# Mutating a nanobody against a DUF3173 protein

The target is a DUF3173 domain-containing protein from Bacillota.

Target sequence: MYKNNMVSRVDLEKLGFKKHQATTIIRQAKLKLVNSGVAYYNNKRVGIVPRKIVEEIIGVPLESEE

Starting nanobody, numbered sequentially along the chain: EVQLVESGGGLVQPGGSLTLSCAASGFTISGNQLAWYRQAPGKKRELVAGIFSSGSTLYMDSVKGRFTISRDNAKNSVYLQMNSLRAEDTAVYYCATIYRPGGISFSVWGQGTLVTVSS

Predicted starting complex, target first:
Amino acid sequence: MYKNNMVSRVDLEKLGFKKHQATTIIRQAKLKLVNSGVAYYNNKRVGIVPRKIVEEIIGVPLESEE
Amino acid sequence: EVQLVESGGGLVQPGGSLTLSCAASGFTISGNQLAWYRQAPGKKRELVAGIFSSGSTLYMDSVKGRFTISRDNAKNSVYLQMNSLRAEDTAVYYCATIYRPGGISFSVWGQGTLVTVSS
């Protein structure tokens, strides 16, 4: 299940990240979630991750609205 | 106590330049990533440029080559140099960061500074 609180590689590219940067951020977010016990993200086909995890990785807010 | 304060906005003609400043207080910007955002009337707030603690930068495509983000850790400030300004750059500009005291993340936003590009 995902809504506007989920982030894909395409969303990151729209924000100005290069393709390889966006791919790396999504991979890092998935790894962070797997390491915390959420095995769902140990899957190449999963391409959407929680926005808050991405924000922790990049250190800046992704959006100004809720 | 933790604050970001933007300044440097104003009225400028198309093709003109402005430098925006973002001063941090209550925390140090060294070790933090910071970014500039803008919100035009009736539009969603959008990321414009970011600077990482490493010094690496990113820019949205529409501002590449025209805007430059920089940091001065000694002045605890981040800057946005805006050149070749266009009418579509008219917006309130905000700086923001994720602040993590004790591992809990908070978004910290400034109050914004208005940039108007009009002939």

All structures and outcomes here are computed predictions, untested by experiment.

## 1. Tyr59Phe

Problem: Up, down or flat: how does the nanobody mutation Tyr59Phe affect predicted binding?

Solution: Up. This variant becomes the reference, the design that further mutations build on and are compared with. In the binding loop CDR2, Tyr59 grazes target Gly16; without the hydroxyl, the ring also brushes Leu15. Neighboring binder Leu58 gains contact with Gly16, so the benefit may be indirect.

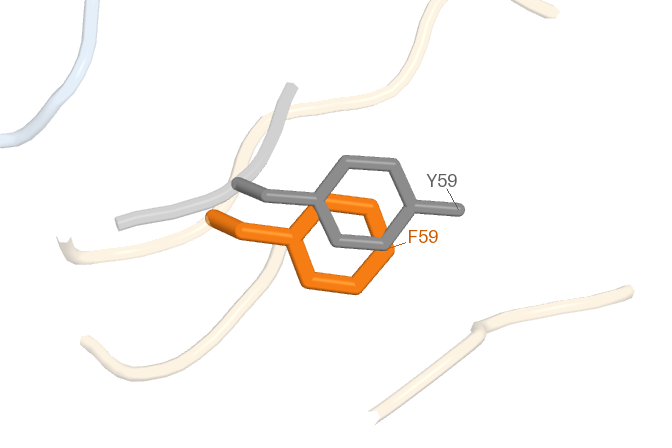
Tyr59Phe has its old side chain in gray and its new one in orange, with no target residue (blue in other close-ups) near enough to draw. In every panel, a dashed line is a polar contact in that particular model; the text follows the consensus of the predictions, so the two can differ.

## 2. Leu34Trp

Problem: Would the Leu34Trp variant be expected to lose grip on the target?

Solution: Yes, its predicted grip loosens. Leu34 in CDR1 only skims target Val60, and the variant cannot be placed reliably. The bulky tryptophan may disturb the nanobody's own packing.

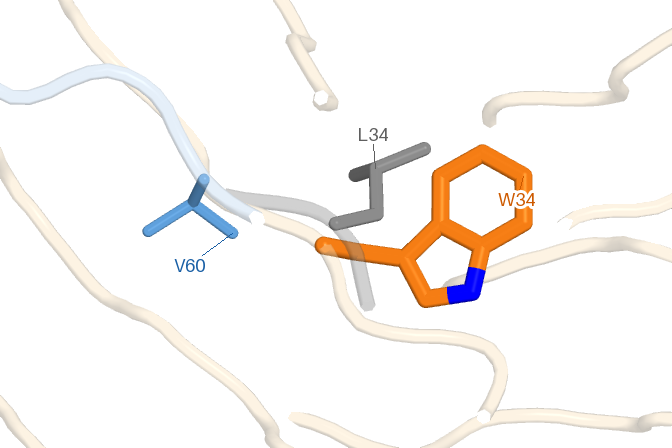
Leu34Trp is shown with target Val60.

## 3. Phe52Glu

Problem: Quick check on Phe52Glu: predicted gain, loss or wash?

Solution: Loss. Phe52 in CDR2 rests against target Phe17 and Ile58, whereas glutamate makes no lasting contact. A carboxylate probably suits these hydrophobic partners poorly.

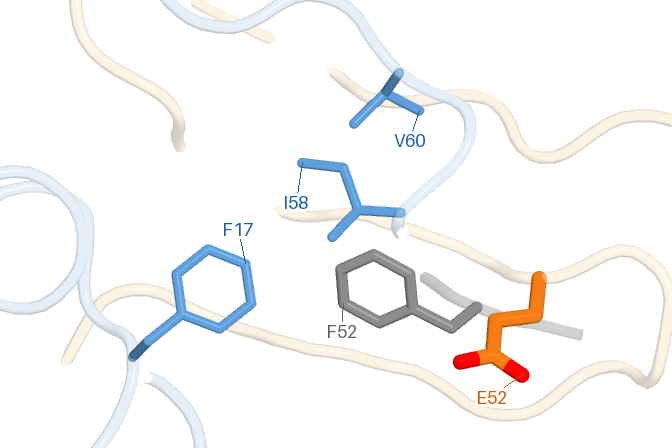
Phe52Glu is shown with target Phe17, Ile58 and Val60.

## 4. Ile98Trp

Problem: Claim: Ile98Trp is predicted to bind better than the reference. Agree or disagree?

Solution: Disagree; predicted binding is far worse. Ile98 in CDR3 nestles against target Glu55, Gly59, Val60 and Pro61, and its backbone hydrogen-bonds to that of Gly59. Tryptophan yields no dependable arrangement, perhaps because its ring cannot fit where the backbones meet.

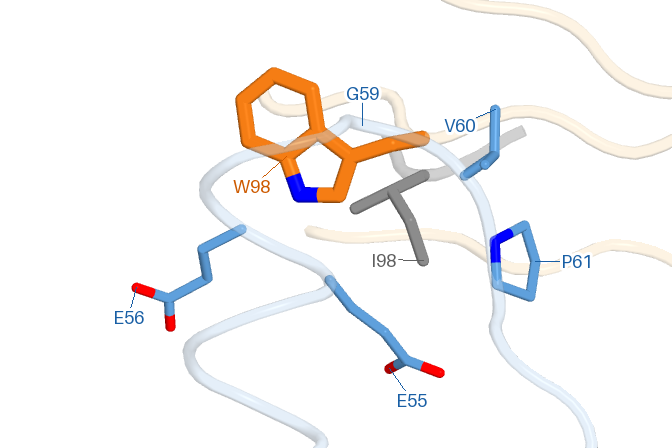
Ile98Trp is overlaid on the reference pose beside target Glu55, Gly59, Val60 and Pro61.

## 5. Leu58Ala

Problem: Does Leu58Ala send predicted binding up or down, or leave it flat?

Solution: Down. Leu58 in CDR2 lies against target Gly16 and Phe17. With alanine the placement is uncertain, and a lone methyl probably covers too little of this loop.

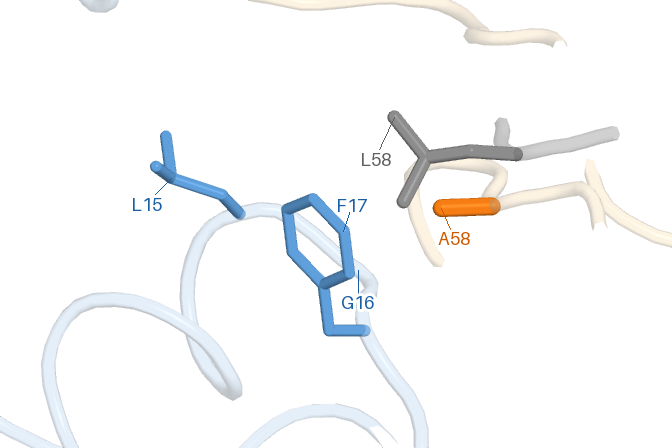
Leu58Ala appears with target Leu15, Gly16 and Phe17.

## 6. Leu58Asp

Problem: If Leu58Asp were made, would its grip be expected to slip?

Solution: Yes, the modelled grip loosens greatly, and no convincing complex forms. Aspartate would put a charge where leucine covers target Gly16 and Phe17, and shielding that charge from water is likely costly.

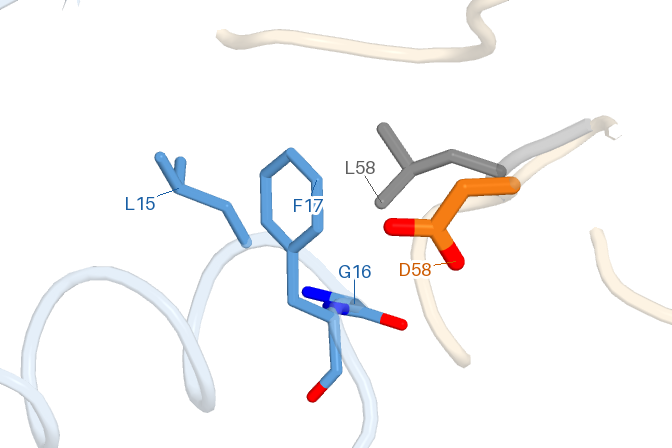
Leu58Asp is overlaid on the reference pose near target Leu15, Gly16 and Phe17.

## 7. Ala35Tyr

Problem: Is Ala35Tyr a computed gain, loss or wash?

Solution: A large loss. Ala35 in CDR1 sits directly against target Val60, and the tyrosine variant has no clear docking position. Where a methyl already reaches the target, a ring probably lacks room.

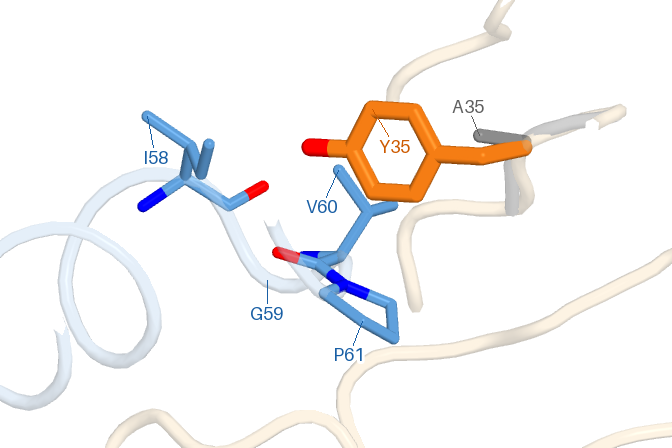
Ala35Tyr is superimposed on the reference pose with target Ile58 through Pro61.

## 8. Ile98His

Problem: Claim: Ile98His beats the reference in predicted binding. Agree or disagree?

Solution: Disagree; it is predicted to bind far worse. Isoleucine's fit against target Glu55 and Gly59 through Pro61 gives way to an uncertain complex. Both rings tried here fare badly, suggesting a need for a branched aliphatic shape.

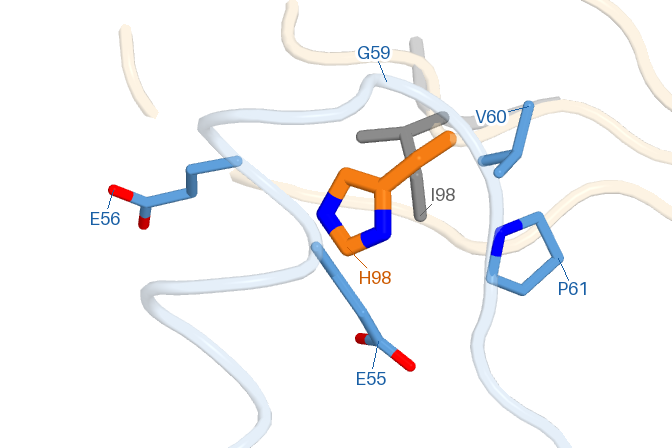
Ile98His appears with target Glu55, Gly59, Val60 and Pro61.

## 9. Thr97Trp

Problem: Up, down or flat: where does Thr97Trp take modelled binding?

Solution: Far down. Thr97 in CDR3 only brushes target Gly59 and Pro61, yet the variant has no reliable binding position. Such light contacts do not explain the drop, though added bulk might displace binder Ile98.

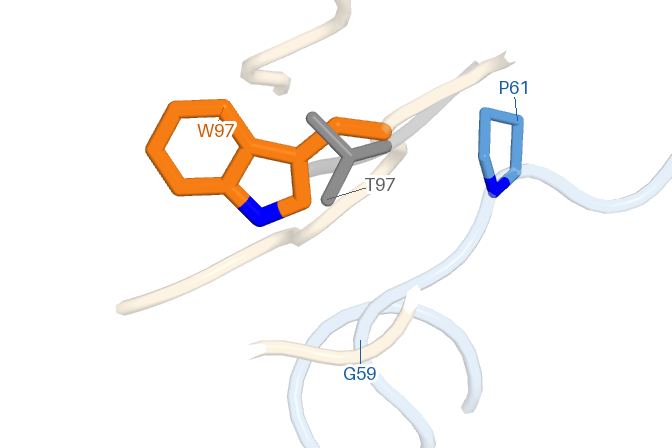
Thr97Trp is overlaid on the reference pose beside target Gly59 and Pro61.

## 10. Thr97Arg

Problem: Would Thr97Arg be predicted to lose its hold on the target?

Solution: Yes, its computed hold weakens sharply. Replacing the threonine near target Gly59 and Pro61 again leaves the complex unresolved. A long, charged side chain may support the local backbone less well than compact, branched threonine.

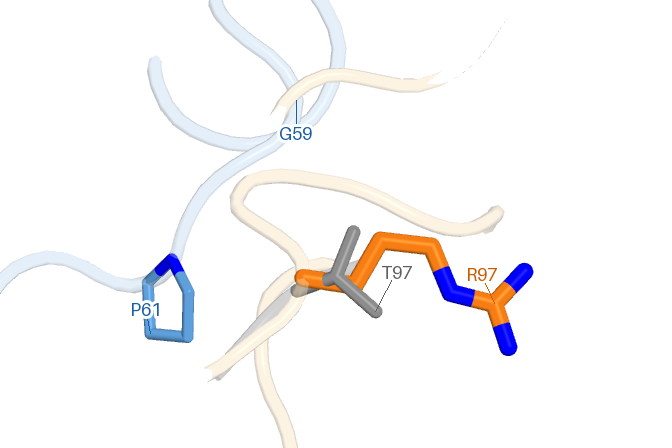
Thr97Arg is superimposed on the reference pose with target Gly59 and Pro61.

## 11. Ala96Met

Problem: Quick check on Ala96Met: modelled gain, loss or wash?

Solution: A large loss. Ala96 in CDR3 meets target Pro61, and with methionine no trustworthy placement emerges. The longer side chain plausibly pushes the target's loop away.

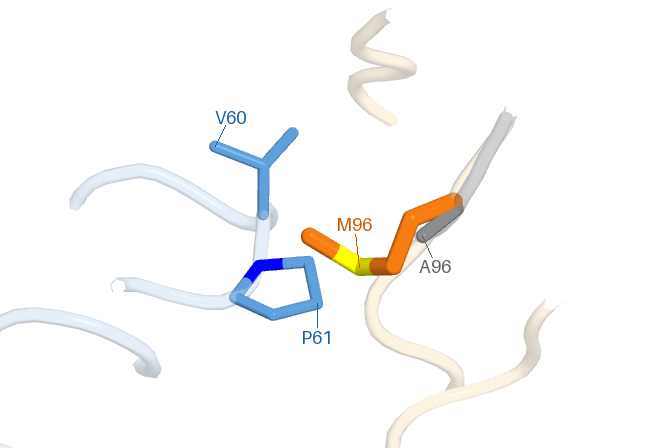
Ala96Met is overlaid on the reference pose near target Val60 and Pro61.

## 12. Leu58Tyr

Problem: Claim: Leu58Tyr is a better predicted binder than the reference. Agree or disagree?

Solution: Agree; predicted binding is far better, and Tyr58 joins Phe59 in the reference. Tyrosine keeps leucine's contact with target Phe17 but gives up Gly16. Elsewhere, the backbone of binder Thr57 gains a hydrogen bond to target Gln21, while binder Tyr37 loses its packing against target Pro61. Aromatic pairing with Phe17 and the new bond may outweigh those losses.

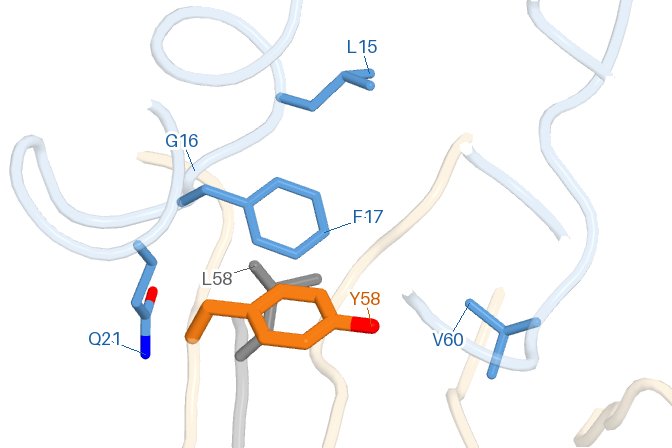
Leu58Tyr is shown with target Leu15, Gly16, Phe17, Gln21 and Val60.

## 13. Tyr58Arg

Problem: With Tyr58Arg, is predicted binding up, down or flat?

Solution: Far down. The ring lying against target Phe17 is gone, and the docking becomes uncertain. Together with the aspartate trial, this suggests that neither charge suits the spot.

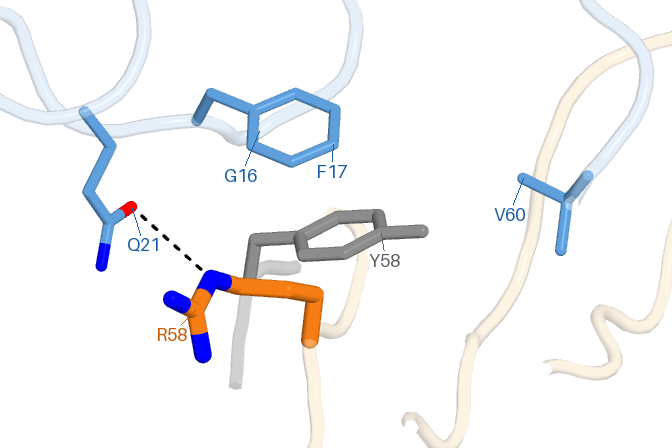
Tyr58Arg appears with target Gly16, Phe17, Gln21 and Val60.

## 14. Phe52Met

Problem: If Phe52Met were made, would it be expected to lose grip?

Solution: Yes, its predicted grip loosens. Methionine still touches target Phe17 but trades Ile58 for Gln21, while binder Leu47 gains contact with target Leu15. A flexible chain seems a poor substitute for a ring spanning Phe17 and Ile58.

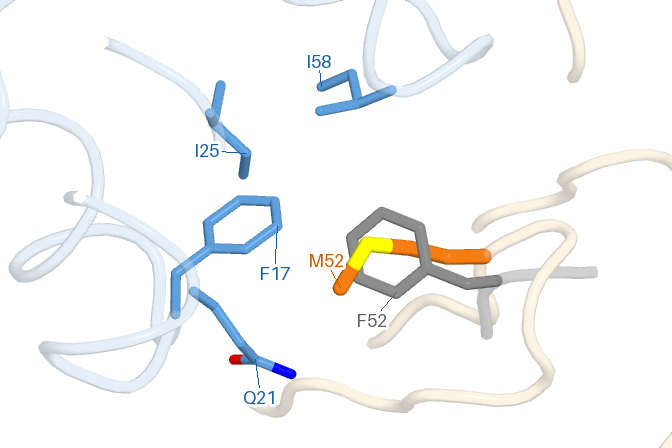
Phe52Met is shown with target Phe17, Gln21, Ile25 and Ile58.

## 15. Phe59Thr

Problem: Is Phe59Thr a predicted gain, loss or wash?

Solution: A large loss. Binder Phe59 only skims target Leu15 and Gly16, so its contacts do not explain why the threonine variant cannot be placed reliably. The ring may help hold CDR2 in shape.

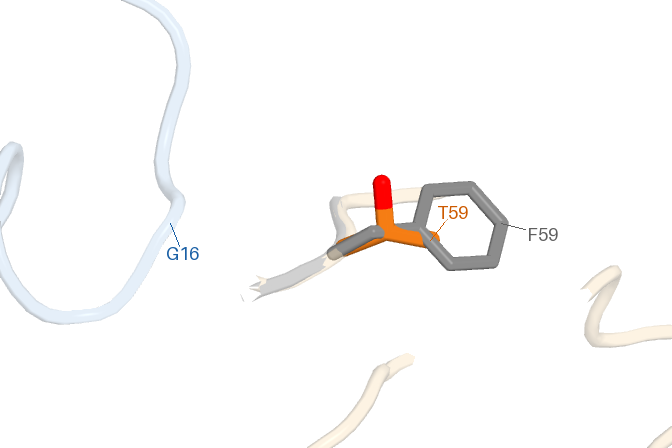
Phe59Thr appears beside target Gly16.

## 16. Gln33Ser

Problem: Claim: Gln33Ser improves on the reference in computed binding. Agree or disagree?

Solution: Agree; it is predicted to bind better, and the reference adopts Ser33. In CDR1, glutamine leans on target Ile58 and Gly59; serine keeps the Gly59 contact and hydrogen-bonds to the Ile58 backbone. That bond may outweigh two losses: binder Arg45's packing against target Glu63, and binder Thr97's hydrogen bond to the Gly59 backbone.

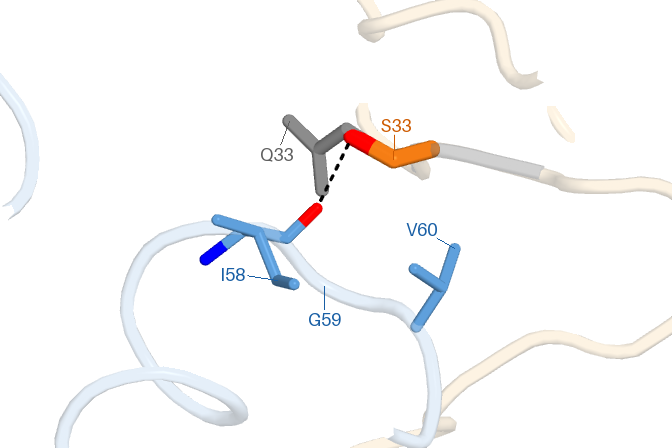
Gln33Ser is shown with target Ile58, Gly59 and Val60.

## 17. Phe52Thr

Problem: Up, down or flat: how does Phe52Thr affect computed binding?

Solution: Far down. Threonine loses the ring's contacts with target Phe17 and Ile58 and finds no stable replacement. It is probably too short to bridge them.

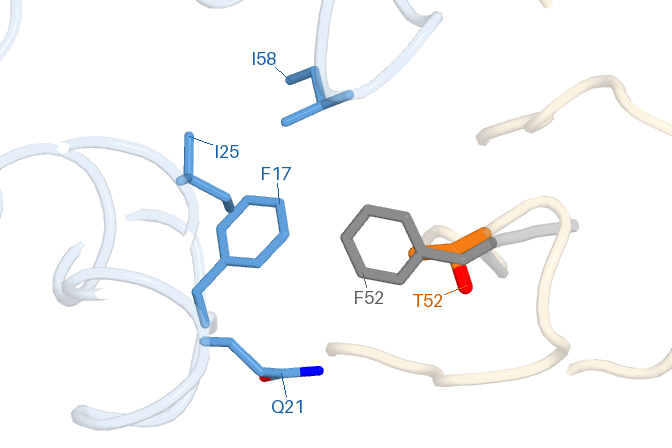
Phe52Thr appears with target Phe17, Gln21, Ile25 and Ile58.

## 18. Thr97Lys

Problem: Would Thr97Lys be expected to loosen the nanobody's grip?

Solution: Yes, the predicted grip is far weaker. Threonine lightly touches target Gly59, Val60 and Pro61, while lysine leaves no well-defined complex. As with tryptophan and arginine, size may be the obstacle.

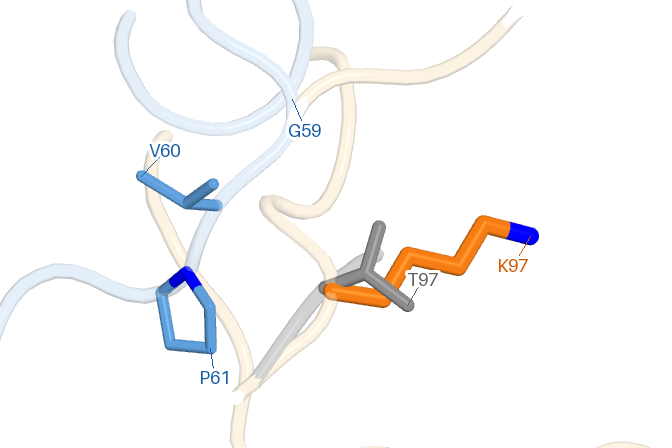
Thr97Lys is overlaid on the reference pose with target Gly59, Val60 and Pro61.

## 19. Thr57Ser

Problem: Quick check on Thr57Ser: predicted gain, loss or wash?

Solution: Wash, so the reference keeps Thr57. Either residue at this CDR2 position hydrogen-bonds to target Gln21 through its own backbone, which probably makes threonine's methyl dispensable.

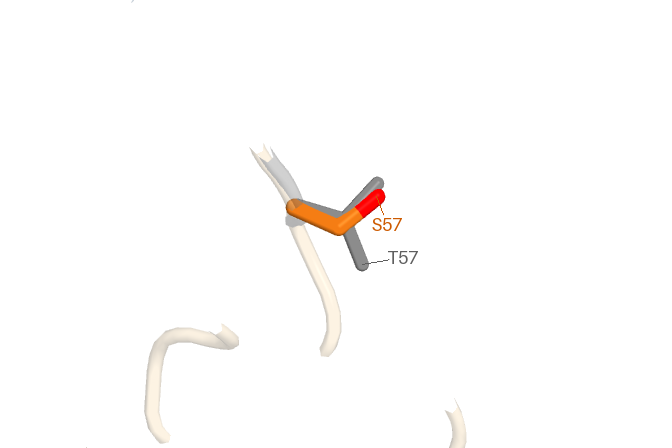
Thr57Ser is shown with no target residue near enough to draw.

## What this target wants from a binder

The best design is Gln33Ser/Leu58Tyr/Tyr59Phe, which has a confidently modelled interface and is predicted to bind far better than the start.

Final sequence: EVQLVESGGGLVQPGGSLTLSCAASGFTISGNSLAWYRQAPGKKRELVAGIFSSGSTYFMDSVKGRFTISRDNAKNSVYLQMNSLRAEDTAVYYCATIYRPGGISFSVWGQGTLVTVSS

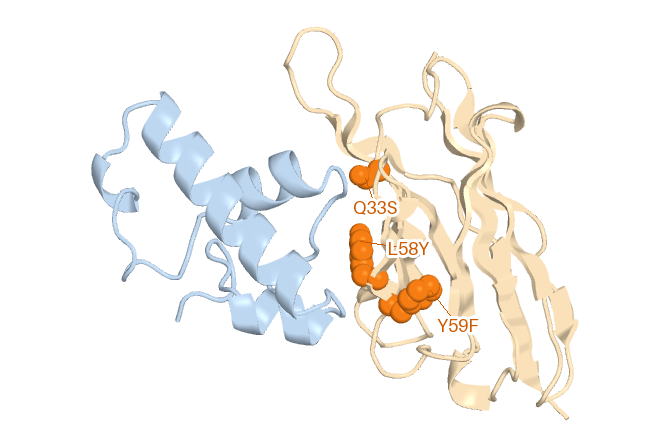
The final complex shows the target in pale blue, the nanobody in pale orange and the Gln33Ser/Leu58Tyr/Tyr59Phe side chains as orange spheres.

Around target Phe17, the predictions favor aromatic side chains in CDR2: Tyr58, and Phe52, which also reaches target Ile58. Charged or small residues fare worse at both positions, as does methionine at 52. Binder position 59 prefers phenylalanine despite little direct contact, while 57 bonds to target Gln21 through its backbone and accepts threonine or serine.

Along the target's Gly59 to Pro61 loop, the predictions favor a close fit from compact binder residues: Ala35, Ala96, Thr97 and branched, hydrophobic Ile98. Avoid long or bulky side chains at the first three, and rings at 98.

The favored design also hydrogen-bonds to the target's backbone, with binder Ser33 meeting Ile58, Ile98 meeting Gly59, and Tyr37 meeting Pro61. In the framework, Trp109 rests against target Pro61 and Glu63, and Arg45 forms a salt bridge with Glu63, though no trial tests how much these framework contacts contribute.